Q: The target is a Hint domain-containing protein from Hyphomicrobiales.

Target sequence: MHAIDLAPHCNACAATFDSERSAGCVNIWGNSFPAEDVPFGRPIIVGGVTYQLVAKQPGTPDHVEALGQRIDIGVVAVGRALGVLGFGELGPQTLMLRLTDRFGAVVGVRAQLPNWLLPREAPASTATWRASHLHYVGDYELDHLCPAMFSARVPLPAPFSPVTLTIQPNPLAHVMAVTMLQNGGGYV

Starting minibinder: MSADEQFEQILREAAPLEEPELIRGLREAYARNSRLARETGDADDPIKYFREVLEKVQRAKAASQ

A model of the two together, with the target as the first chain:
């Protein structure tokens, strides 16, 4: 597995610290992930994929809203799938991705990202990272909802050695991490 | 202007971006969310949201030029 470095491309704050809950938001209602609980700066395993989350300081960008970013993969290796850790806003979202190799050949793939807010009683899933509570601005609690990130495993149509990842515009799709998988899913 | 007419104006303003998959995604998101807005009587709330989405993409494309 190879974790793609999103840090130079992070452009939004999905998580906030308890002391500064107004310092970011996912949606127009000011809701966010609890930053103290998100394992920023560390690797995590979701859906059998290892993801590297970017480092987080108060008020700094922590993820990518999809706006056409062109991202250097940083290695030349054969990829067979992408793991995408992310979520949709205002319902499920389709994330459109392009991989370009050193010869200019392009492979397009799609990741489906479920809506980020889950009912608290939703069943556990190994393909989901879920916080215990939602951050919001104001004097109320939304005790029935928990914010979540989802691991989408996206096979490539054939083995491919990309050098660039392009995240096509859909700012309702939110990307926390991307990992290039060099095996197609670990099936026997 | 109705919410539906305002949304279609947003899509017309998005057309020069030449992002047909973005346009399709915005229509799907609007359809999912416009039902709640109609039921609550707050027809303008999702329009402001989609206007902000359009402006984000416009700024991003302008910065890359």
């Amino acid at each position: 597995m190879h974790a793609i470095d999103l840090a130079p491309h992070c452009n939004a704050c999905a998580a906030t610290f308890d002391s500064e809950r107004s310092a970011g938001c996912v949606n127009i209602w000011g809701n966010s992930f609890p930053a103290e609980d998100v394992p920023f700066g560390r690797p995590i395993i979701v859906g059998g994929v290892t993801y590297q989350l970017v480092a987080k300081q108060p008020g700094t960008p922590d993820h990518v809203e999809a706006l056409g970013q062109r991202i250097d993969i940083g290695v030349v290796a054969v990829g067979r799938a992408l793991g995408v850790l992310g979520f949709g806003e205002l319902g499920p979202q389709t994330l459109m991705l392009r991989l370009t190799d050193r010869f200019g050949a392009v492979v397009g793939v799609r990741a489906q990202l479920p809506n980020w807010l889950l009912p608290r009683e939703a069943p556990a899933s190994t393909a989901t990272w879920r916080a215990s509570h939602l951050h919001y601005v104001g004097d109320y609690e939304l005790d029935h909802l928990c914010p979540a990130m989802f691991s989408a495993r996206v096979p490539l149509p054939a083995p491919f050695s990309p050098v660039t990842l392009t995240i096509q515009p859909n700012p309702l799709a939110h990307v926390m991490a991307v990992t290039m998988l060099q095996n197609g899913g670990g099936y026997v | 202007m109705s919410a539906d007419e305002q949304f279609e104006q947003i899509l017309r303003e998005a057309a020069p971006l030449e992002e047909p998959e973005l346009i399709r995604g915005l229509r799907e998101a609007y359809a999912r969310n416009s039902r709640l807005a109609r039921e609550t009587g707050d027809a303008d709330d999702p329009i402001k949201y989609f206007r902000e989405v359009l402006e984000k993409v416009q700024r991003a494309k302008a910065a890359s030029q």

A: All structures and effects on binding here are computed predictions, not laboratory measurements.

Q: The first trial changes binder glutamate 19 to proline and leucine 22 to lysine. The original residues rest against target Pro169 and Asn170, respectively. What happens?

A: The pair is predicted to weaken binding greatly, and the binder cannot be placed reliably. A stiffened loop or a new charge on helix 2 could be responsible. The start remains the working design.

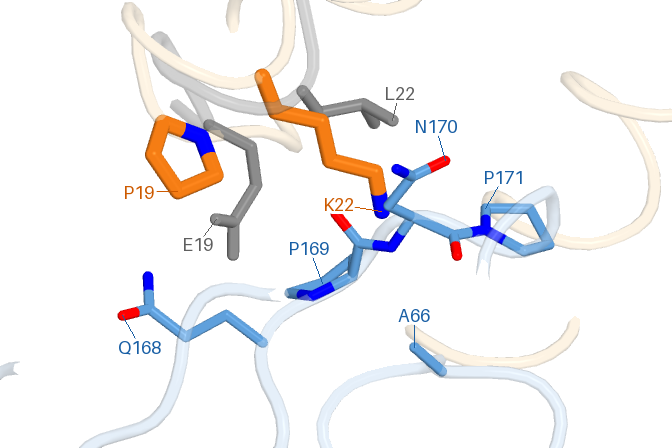
Glutamate 19 to proline and leucine 22 to lysine, overlaid on the earlier pose near target Pro169 and Asn170, with old side chains gray, new ones orange and target residues blue. In every panel, a dashed line is a polar contact in that particular model; only those that persist from model to model count as bonds in the text.

Q: What about glutamate 28 to threonine, on binder helix 2? Glu28 has no consistent target contact.

A: This ranks far better and becomes the working design. Thr28 sits against target Gly91. Binder Gly25 gains a backbone hydrogen bond to target Gln93, binder Ala29 meets target Leu90, and binder Glu21 trades target Met96 for Thr94. A shorter, uncharged side chain probably lets the helix settle closer.

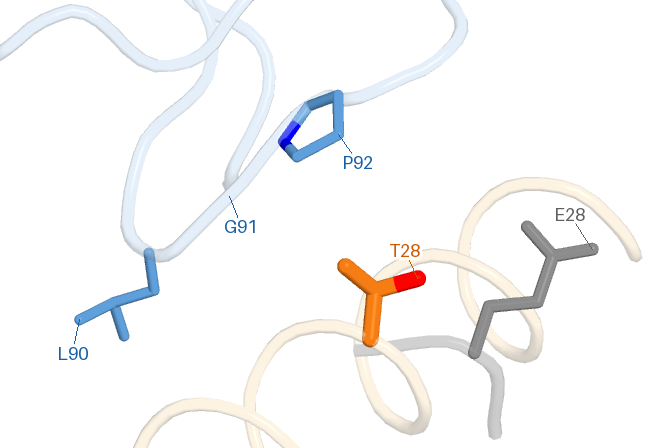
Glutamate 28 to threonine, beside target Leu90, Gly91 and Pro92.

Q: On helix 3, binder Val53 touches target Pro171. How does valine 53 to tyrosine fare?

A: The variant is a far poorer predicted binder, with no dependable placement. The ring probably needs more room than this spot offers.

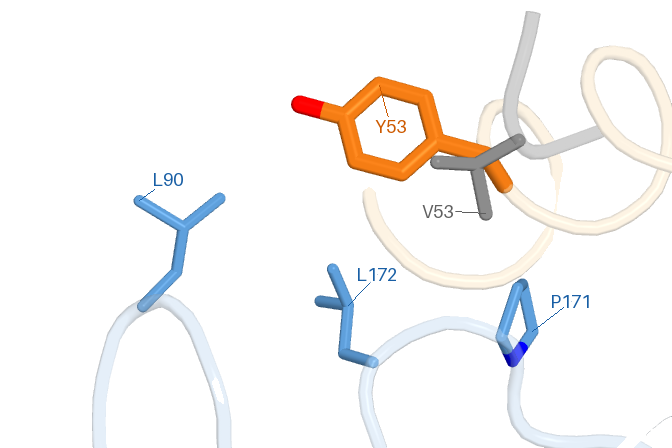
Valine 53 to tyrosine, near target Leu90, Pro171 and Leu172.

Q: And proline 46 to leucine with phenylalanine 50 to leucine? Binder Pro46 has no regular target partner, while Phe50 leans on target Leu90.

A: Together they are predicted to strengthen binding greatly, and both are carried forward. Each leucine only grazes target Leu90, with Leu46 also brushing target Ile28. Binder Arg32 moves from target Leu90 to Pro92, binder Asn33 hydrogen-bonds to the target's Leu90 backbone, and binder Val53 reaches target Leu172. Removing proline may steady helix 3, or losing the aromatic ring may ease the fit, but neither mutation is tested alone.

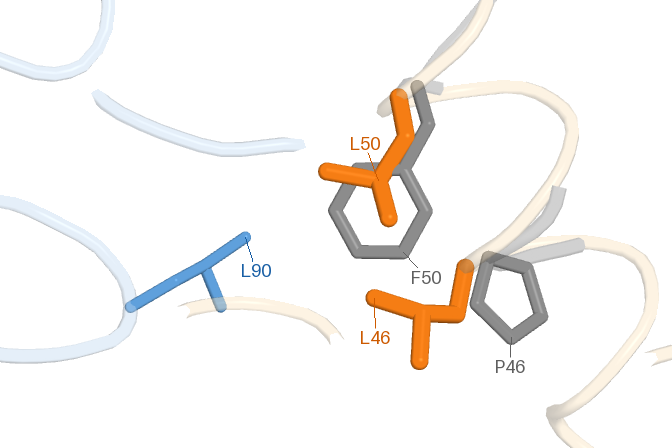
Proline 46 to leucine and phenylalanine 50 to leucine, with target Leu90.

Q: Binder Glu19 touches target Pro169, while binder Glu21 touches target Thr94 and forms a salt bridge with target Arg110. What follows from glutamate 19 to lysine plus glutamate 21 to lysine?

A: By the model, this variant is much less likely to bind, and its position is uncertain. Repulsion between Lys21 and target Arg110 is plausible, though Lys19 may contribute.

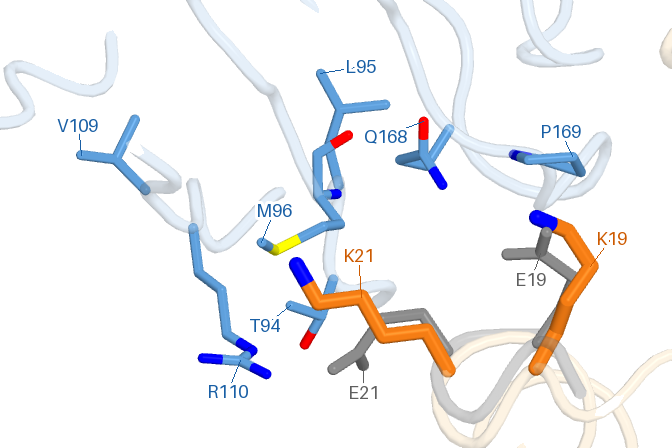
Glutamates 19 and 21 to lysine, overlaid on the earlier pose near target Thr94, Arg110 and Pro169.

Q: What about glutamate 19 to methionine, again beside target Pro169, with tyrosine 49 to aspartate? Binder Tyr49 lies against target Ile28 and Leu90 and hydrogen-bonds to target Glu89 and the backbone of target Val26.

A: The combination is expected to hurt badly, and no convincing complex emerges. Aspartate probably cannot replace the ring's contacts and may repel target Glu89, although Met19's share is unknown.

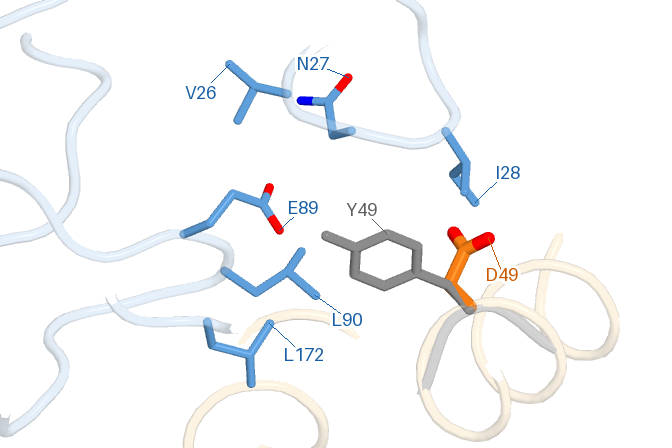
Tyrosine 49 to aspartate, overlaid on the earlier pose among target Val26, Ile28, Glu89 and Leu90.

Q: Binder Ala29, on helix 2, sits against target Leu90. What does alanine 29 to phenylalanine do?

A: It ranks far worse, leaving no trustworthy binding arrangement. The ring likely crowds a space that suits a methyl group.

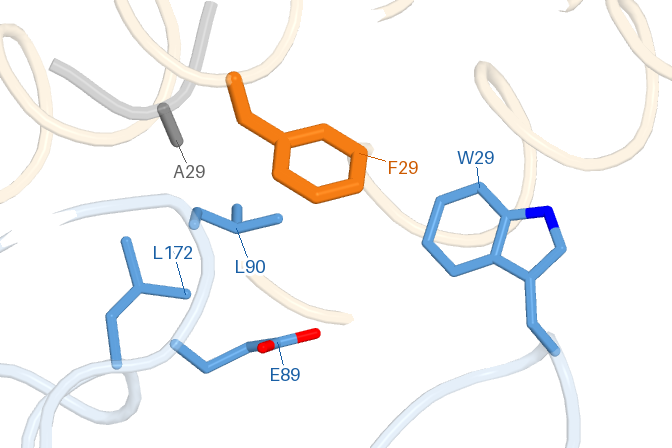
Alanine 29 to phenylalanine, near target Trp29, Glu89, Leu90 and Leu172.

Q: And aspartate 45 to phenylalanine, on helix 3? Binder Asp45 just brushes target Ile28.

A: Predicted binding is about the same, so Asp45 stays. Phe45 rests on target Ile28, binder Tyr49 reaches target Asn27, and binder Lys56 meets target Pro171. Binder Arg24 also approaches target Arg110, and those like charges may offset the added contact.

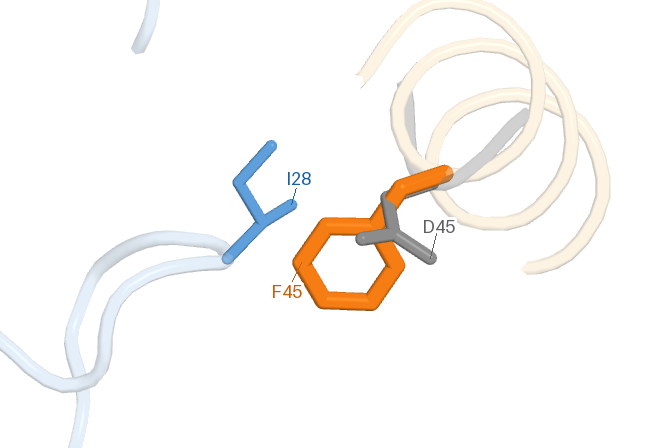
Aspartate 45 to phenylalanine, beside target Ile28.

Q: How about glutamate 19 to asparagine alone, where the binder loop touches target Pro169?

A: It ranks about level and is not kept. Asn19 hydrogen-bonds to that proline's backbone, and binder Glu21 adds contact with target Met96. A negative charge at position 19 appears dispensable.

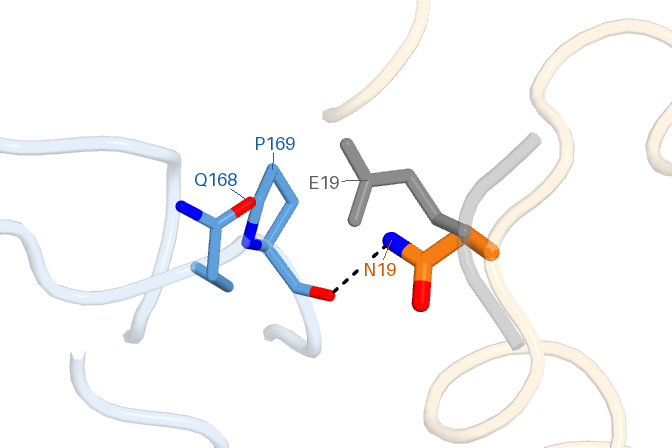
Glutamate 19 to asparagine, beside target Gln168 and Pro169.

Q: What of alanine 29 to serine, at the binder methyl that meets target Leu90?

A: That is predicted to weaken binding sharply. Ser29 hydrogen-bonds to the target's Leu90 backbone, but the binder shifts. It gains contacts with target Gln168, Pro171 and Trp29, while its Gly25, Thr28 and Arg32 lose theirs with target Gln93, Gly91 and Pro92. Together with the phenylalanine result, this suggests binder position 29 needs to be both small and nonpolar.

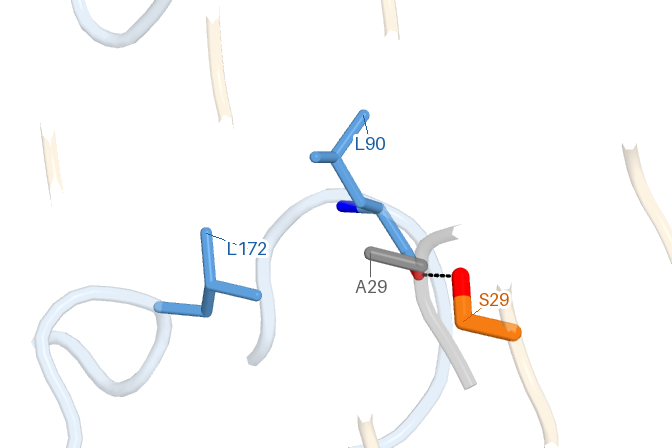
Alanine 29 to serine, with target Leu90 and Leu172.

Q: Binder Gly25, on helix 2, makes a backbone hydrogen bond to target Gln93. What happens with glycine 25 to phenylalanine?

A: The result is a much poorer predicted binder. Phe25 finds no lasting contact, and the binder moves, separating its Glu19 from target Pro169 and its Glu21 from target Thr94 and Arg110. Glycine probably permits a close approach that a ring blocks.

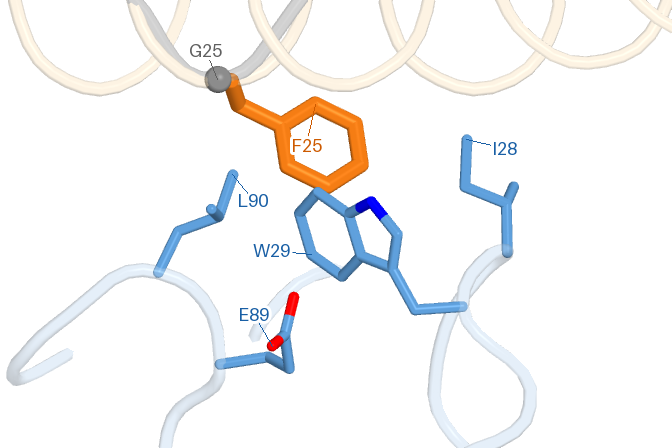
Glycine 25 to phenylalanine, with the old binder overlaid on the new pose near target Ile28, Trp29, Glu89 and Leu90.

Q: What does glutamate 19 to valine do, where binder Glu19 touches target Pro169?

A: Predicted binding is essentially unchanged, so Glu19 stays. Val19 keeps the contact, while binder Glu21, Tyr49 and Lys56 add target Met96, Asn27 and Pro171, respectively. This loop position appears to tolerate varied chemistry.

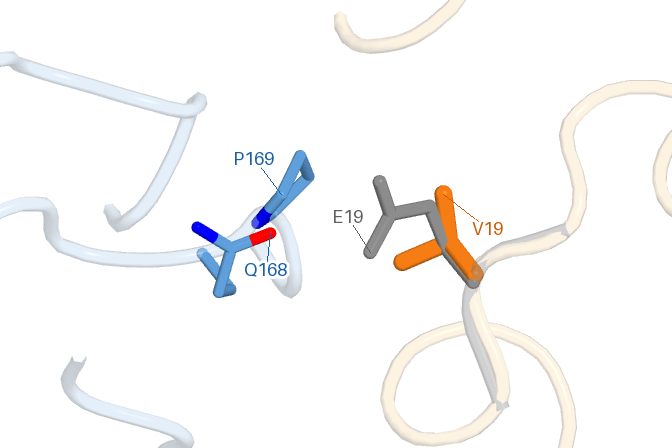
Glutamate 19 to valine, beside target Gln168 and Pro169.

Q: And leucine 22 to phenylalanine? Binder Leu22 skims target Pro169, Asn170 and Pro171.

A: It ranks worse, so the working design keeps Leu22. Phe22 presses against target Asn170, Pro171 and Leu172, and the repositioned binder picks up target Gln168, Met96 and Trp29. However, binder Gly25, Thr28 and Ala29 lose their hold on target Gln93, Gly91 and Leu90. Fuller local packing seems to cost helix 2 its seating.

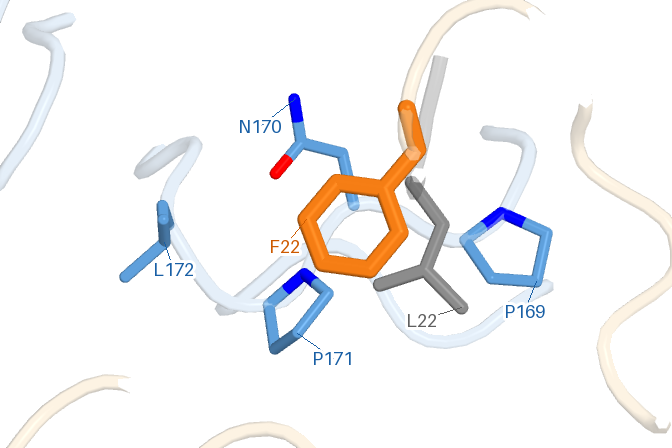
Leucine 22 to phenylalanine, beside target Asn170, Pro171 and Leu172.

Q: Binder Lys56, on helix 3, forms a salt bridge with target Glu65. How does lysine 56 to arginine compare?

A: Expected binding hardly changes, and Lys56 stays. Arg56 keeps the bridge and adds contact with target Leu67, suggesting that either positive side chain serves.

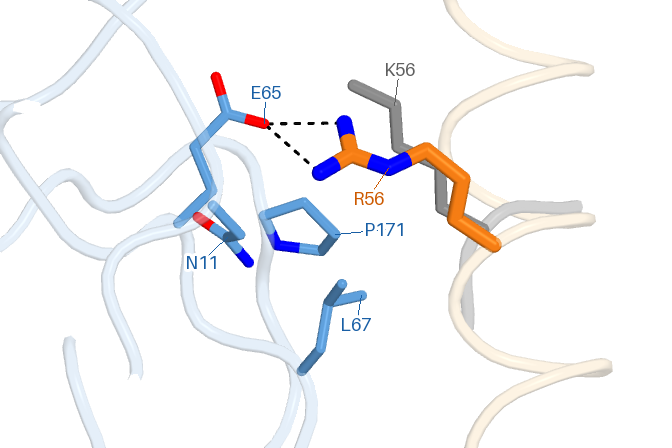
Lysine 56 to arginine, near target Glu65 and Leu67.

Q: What about asparagine 33 to phenylalanine with valine 57 to tryptophan? Binder Asn33, on helix 2, touches target Leu90 and hydrogen-bonds to its backbone, and binder Val57, on helix 3, rests on target Pro169 and Pro171.

A: The pair is expected to hurt greatly, with no reliable placement. A lost hydrogen bond or crowding by either ring could explain it.

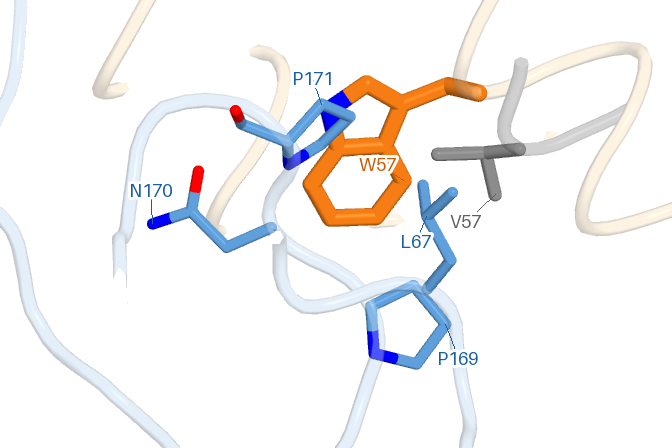
Valine 57 to tryptophan, near target Leu67, Pro169 and Pro171.

Q: Which design ranks best overall?

A: The one combining glutamate 28 to threonine, proline 46 to leucine and phenylalanine 50 to leucine. It ranks far better than the start, with a confidently predicted interface.

Final sequence: MSADEQFEQILREAAPLEEPELIRGLRTAYARNSRLARETGDADDLIKYLREVLEKVQRAKAASQ

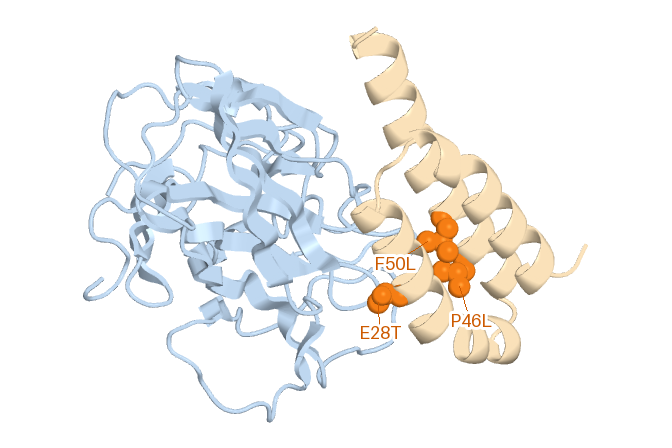
The final complex, with the target pale blue, the binder pale orange and the changed side chains as orange spheres.

Q: What does this target want from a binder?

A: The predictions favor a helix lying close along target Leu90 to Gln93, with compact binder residues Gly25, Thr28 and Ala29 supported by Arg32 and the hydrogen bond from Asn33. On helix 3, they favor Tyr49 for packing and hydrogen bonds, the pair of leucines at 46 and 50, and valines at 53 and 57 against the target's Pro169 to Leu172 loop. Binder Glu21 and a positive residue at 56 complement target Arg110 and Glu65, while binder position 19 accepts glutamate, asparagine or valine. The predictions disfavor aromatic rings at binder positions 22, 25, 29 and 53, serine at 29, and extra contacts that unseat helix 2.